Designing a minibinder against a Clostridiales short-chain dehydrogenase

The target is a short-chain dehydrogenase from a Clostridiales bacterium: MKNIVLIAGTQFQEAAEAADWFRQRGAVVYEMSSVANAAERANVLEAIKTEEKLDLLIIQATARGQNVQPLGQLDYKDISQVFDQGVNGAHELVEVMLPFLRKGKKRLGLITSADTSIRDPRETKDFAFAMTQAGLHMLWKLYFNKLRPEGFTFRCFCPNPDGSGLSAGEYMHMDFCYDAREEYIHSEENRIVLRDGCFREISW

The starting binder has 78 residues: LDDLDRLERRVRRLQEELQEFIKRMMEKKKRKKKKNGDDDDDDFDDFDEEDYRKLFRMMRKYLRAERELRRERRRLRR

All structures and outcomes here are computed predictions, and none comes from a binding measurement.

Q: In the binder's first helix, K29 forms a salt bridge with target E170. How is binding affected by K29→M?

A: Negatively, in the prediction. Methionine finds no lasting contact, and the loss of the charge pair is the likely cost. The starting binder remains the reference, the best design so far, on which each new design is built and against which it is judged.

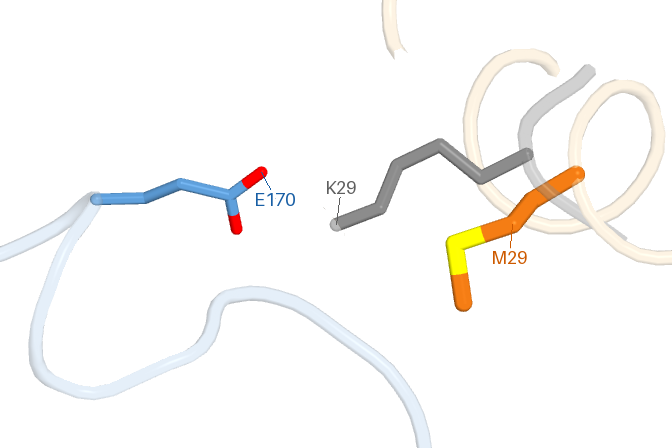
K29→M beside target E170, with the old side chain in gray, the new one in orange and target residues in blue. Only one of the repeated predictions is pictured each time, with dashes for its possible hydrogen bonds; the text goes by what most predictions agree on, which may be fewer bonds.

Q: Binder L18 rests against target F199, while L55, in the binder's second helix, only grazes target L166. Is L18→F/L55→E likely to strengthen binding?

A: No, it is predicted to weaken it greatly. The binder can no longer be placed reliably on the target. A bulky ring may crowd F199, or a charge may be unwelcome beside nonpolar L166, but the two swaps cannot be separated.

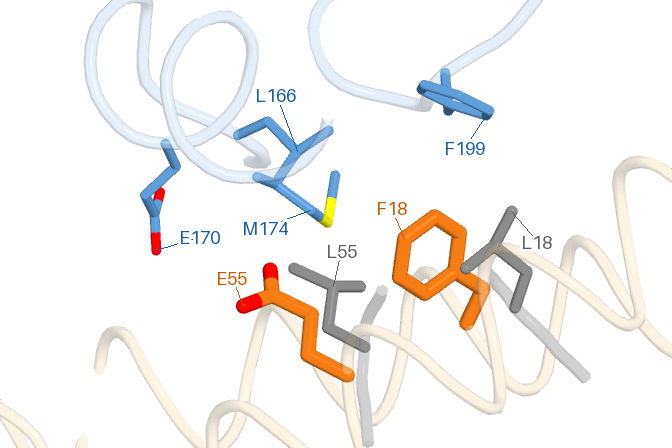
L18→F/L55→E with target L166, E170, M174 and F199.

Q: Binder D45 lies in the loop between the helices and has no stable partner on the target. How would D45→E change the interaction?

A: It likely wouldn't change it. The longer acid also stays free of the target, which fits the neutral prediction.

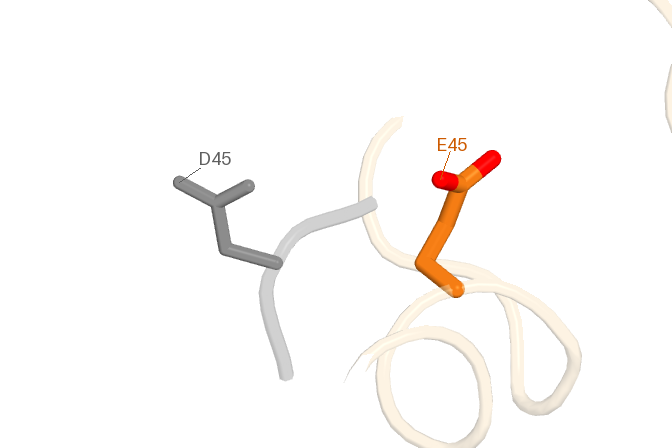
D45→E, with the old binder laid onto the new pose and no target residue near enough to draw.

Q: Binder M26, in the first helix, lies against target G165. Is binding preserved in the M26→Q variant?

A: Yes, predicted binding is essentially preserved. Glutamine keeps the contact and adds a hydrogen bond to the G165 backbone. The site seems to accept a polar side chain, but a neutral swap like this is not carried forward.

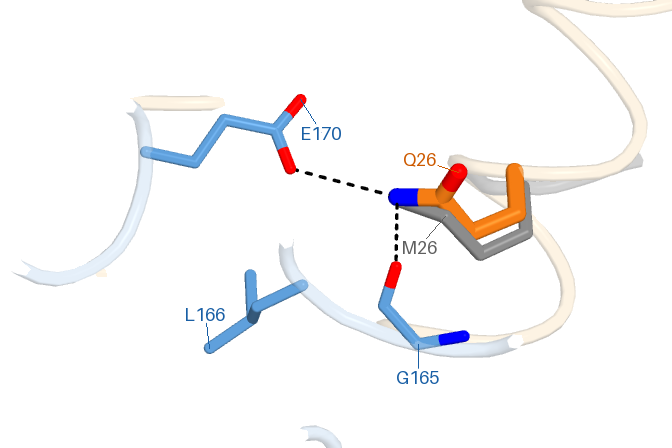
M26→Q with target G165, L166 and E170.

Q: Binder I22, in the first helix, nestles against target L166 and C198, while binder D45 makes no lasting contact. What is the expected binding outcome of I22→Y/D45→T?

A: Probably much diminished binding. No trustworthy bound arrangement emerges. Tyrosine may be too large for the space that isoleucine fills, although the loop swap could also contribute.

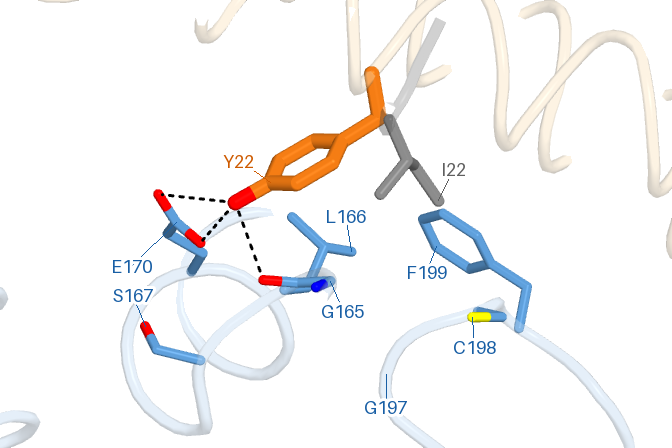
I22→Y with nearby target residues, including L166, C198 and F199.

Q: Binder E66, in the second helix, pairs with target R191 but also sits near the like charge of target E201. How is binding affected by E66→L?

A: It isn't, really, according to the prediction. Leucine merely brushes target R195. Removing an attraction and a repulsion together may leave the balance unchanged.

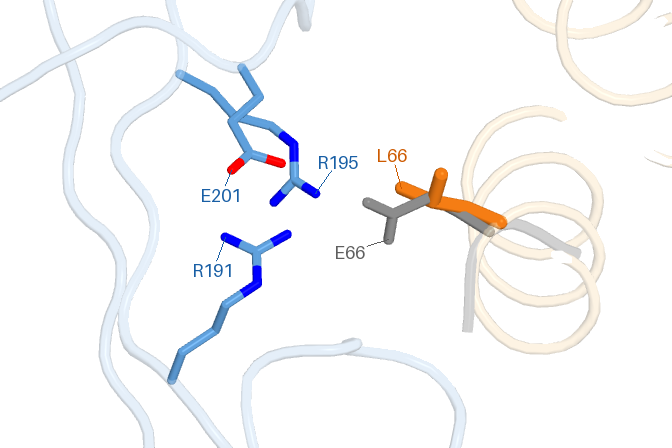
E66→L with target R191, R195 and E201.

Q: On the second helix, binder R60 lies against target Y178 and forms a salt bridge with target E183, and binder L63 touches target F199. Is R60→Y/L63→M likely to strengthen binding?

A: No, the expected effect is neutral. Tyrosine meets target Y184 instead, while methionine keeps F199 and reaches target M174 and E188. The added packing may only offset what the arginine supplied.

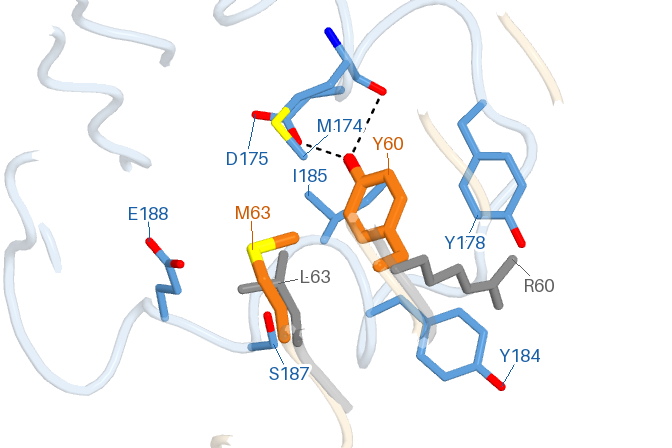
R60→Y/L63→M with target residues including M174, Y178, Y184 and E188.

Q: Binder R57, in the second helix, makes only glancing contact with target Y178. How would R57→Q change the interaction?

A: The prediction leaves it about the same. Glutamine has no steady partner, suggesting that this position contributes little.

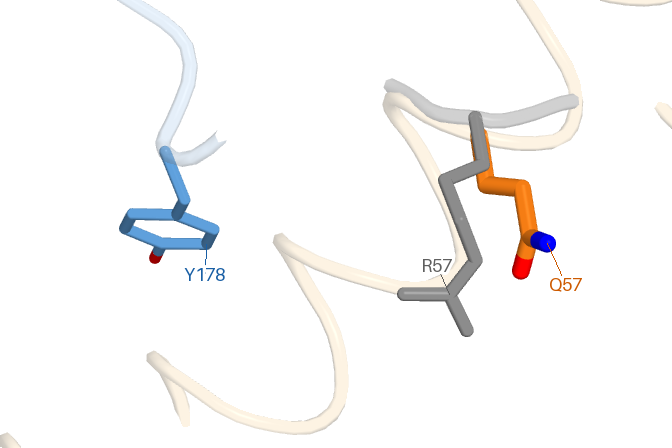
R57→Q near target Y178.

Q: Binder L18 touches target F199, and binder I22 touches target L166 and C198. Is binding preserved in the L18→M/I22→M variant?

A: Yes, modelled binding is essentially preserved. Both methionines keep the original partners. Flexible nonpolar chains apparently fit here, in keeping with the idea that the earlier aromatic swaps cause crowding.

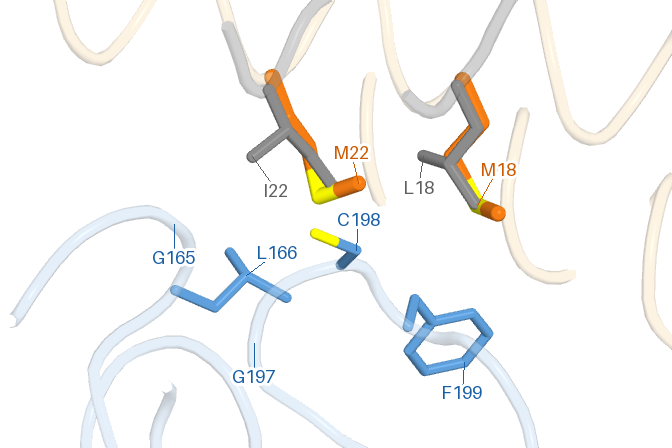
L18→M/I22→M with target G165, L166, G197, C198 and F199.

Q: Binder L63 sits against target F199. What is the expected binding outcome of L63→M alone?

A: Probably unchanged binding. Methionine retains F199 and adds target M174, but elsewhere binder F56 loses its packing against target Y178, and binder R64 its salt bridge to target E183. The gains and losses may cancel.

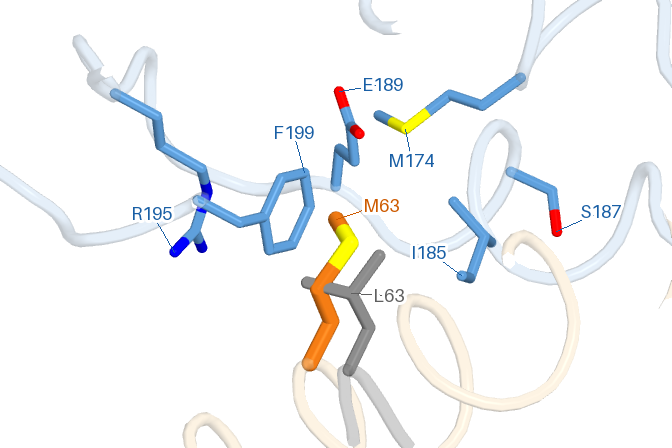
L63→M with target residues including M174, I185 and F199.

Q: Binder F56, in the second helix, lies against target H173, M174, C177 and Y178, with a backbone hydrogen bond to Y178. Binder E66 pairs with target R191. How is binding affected by F56→V/E66→I?

A: Negatively, and the predicted loss is large. Valine reaches only M174, isoleucine has no stable contact, and the binder shifts, losing the hydrogen bond from its Y52 to target E170. Since leucine is tolerated at 66, the missing ring at 56 is the likelier cause, though that swap is not tested alone.

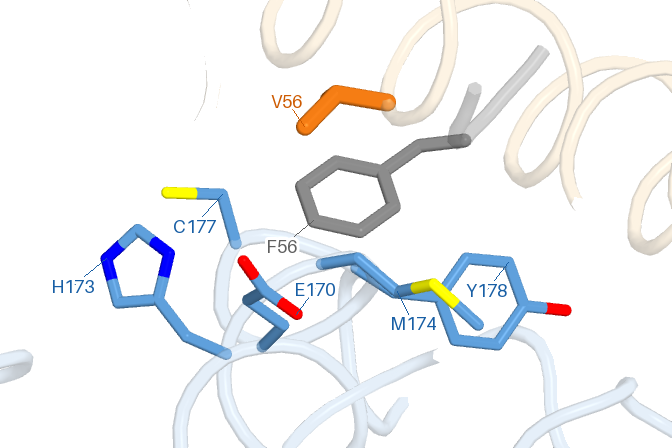
F56→V with target E170, H173, M174, C177 and Y178.

Q: Binder R67, in the second helix, skims target H186 and S187. Is R67→T likely to strengthen binding?

A: No, it is predicted to be neutral. Threonine just reaches target E188, so one marginal contact seems to replace another.

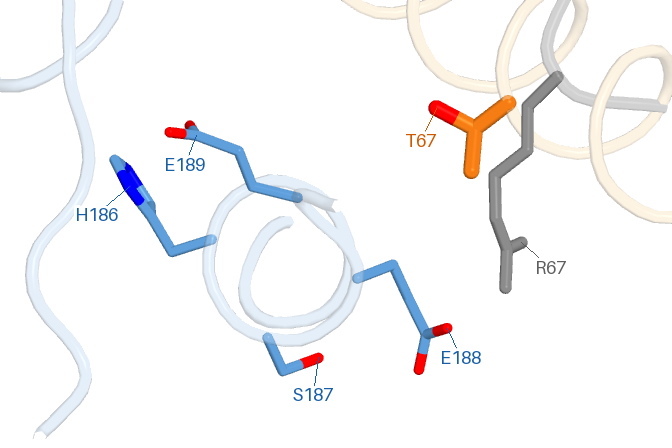
R67→T with target H186, S187, E188 and E189.

Q: Binder M26 touches target G165, and binder F56 touches target H173, M174, C177 and Y178. How would M26→K/F56→H change the interaction?

A: It is predicted to strengthen it, and this design becomes the reference. Lysine keeps G165, hydrogen bonds to its backbone and forms a salt bridge with target E170. Histidine settles against target Y178 and Y184. The binder shifts, bringing its Q15 onto target R200 and its L55 onto target M174, while its L63, R64 and E66 lose contacts.

Glutamine at 26 makes the same hydrogen bond without benefit, so the positive charge may matter. Histidine, unlike valine, also retains a ring that can meet the tyrosines. Neither swap can be credited alone.

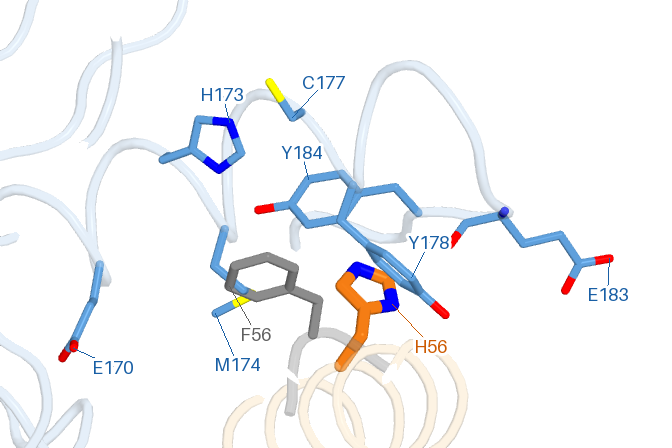
F56→H with target residues including M174, Y178 and Y184.

Q: In the new reference, binder Q15, in the first helix, hydrogen bonds to the backbone of target C198 and leans on target R200. Is binding preserved in the Q15→V variant?

A: No, predicted binding is reduced, so Q15 stays. Valine is shorter, has no side-chain hydrogen bonding group and holds neither partner. Contacts gained elsewhere, including a bond from binder Q19 to the C198 backbone, apparently fail to compensate.

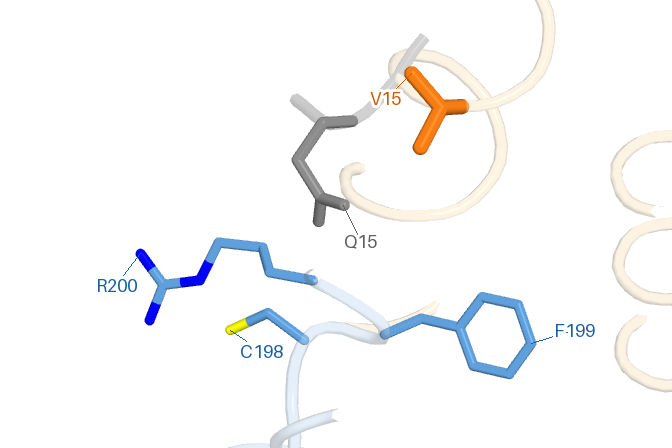
Q15→V with target C198, F199 and R200.

Q: Binder M59, in the second helix, touches target Y184 and F199. What is the expected binding outcome of M59→V?

A: Probably improved binding, and the swap joins the reference. Valine keeps only F199, while binder F47 in the loop gains contact with target W21. A compact side chain may let the surfaces settle together, but the contacts do not clearly explain the gain.

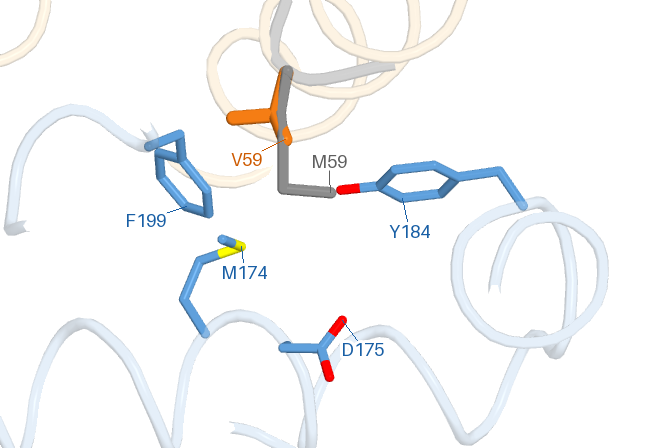
M59→V with target M174, D175, Y184 and F199.

The best design overall carries M26→K/F56→H/M59→V, has a confidently modelled interface and is predicted to bind far better than the start: LDDLDRLERRVRRLQEELQEFIKRMKEKKKRKKKKNGDDDDDDFDDFDEEDYRKLHRMVRKYLRAERELRRERRRLRR

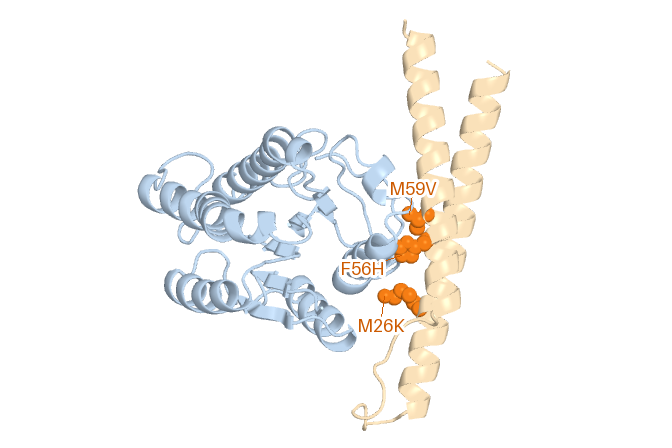
The final complex, with the target in pale blue, the binder in pale orange and side chains that differ from the start as orange spheres.

The predictions favor a binder that covers target L166, M174, C198 and F199 with moderately sized nonpolar side chains at 18, 22 and 55 and a compact valine at 59. Rings extend this surface: binder Y62 meets target F199, binder F47 and Y52 meet target W21, and binder H56, favored together with K26, meets target M174 and Y178. The preferred polar anchors are lysines at 26 and 29 facing target E170, and glutamine at 15 reaching the target C198 backbone.

Binder positions 45, 57, 60, 63, 66 and 67 tolerate some swaps in the starting design without predicted gain. The predictions argue against nonpolar replacements for K29 or Q15. Less certainly, because the evidence comes from paired swaps, they also disfavor aromatic bulk at 18 or 22, an acid at 55 and a small aliphatic side chain at 56.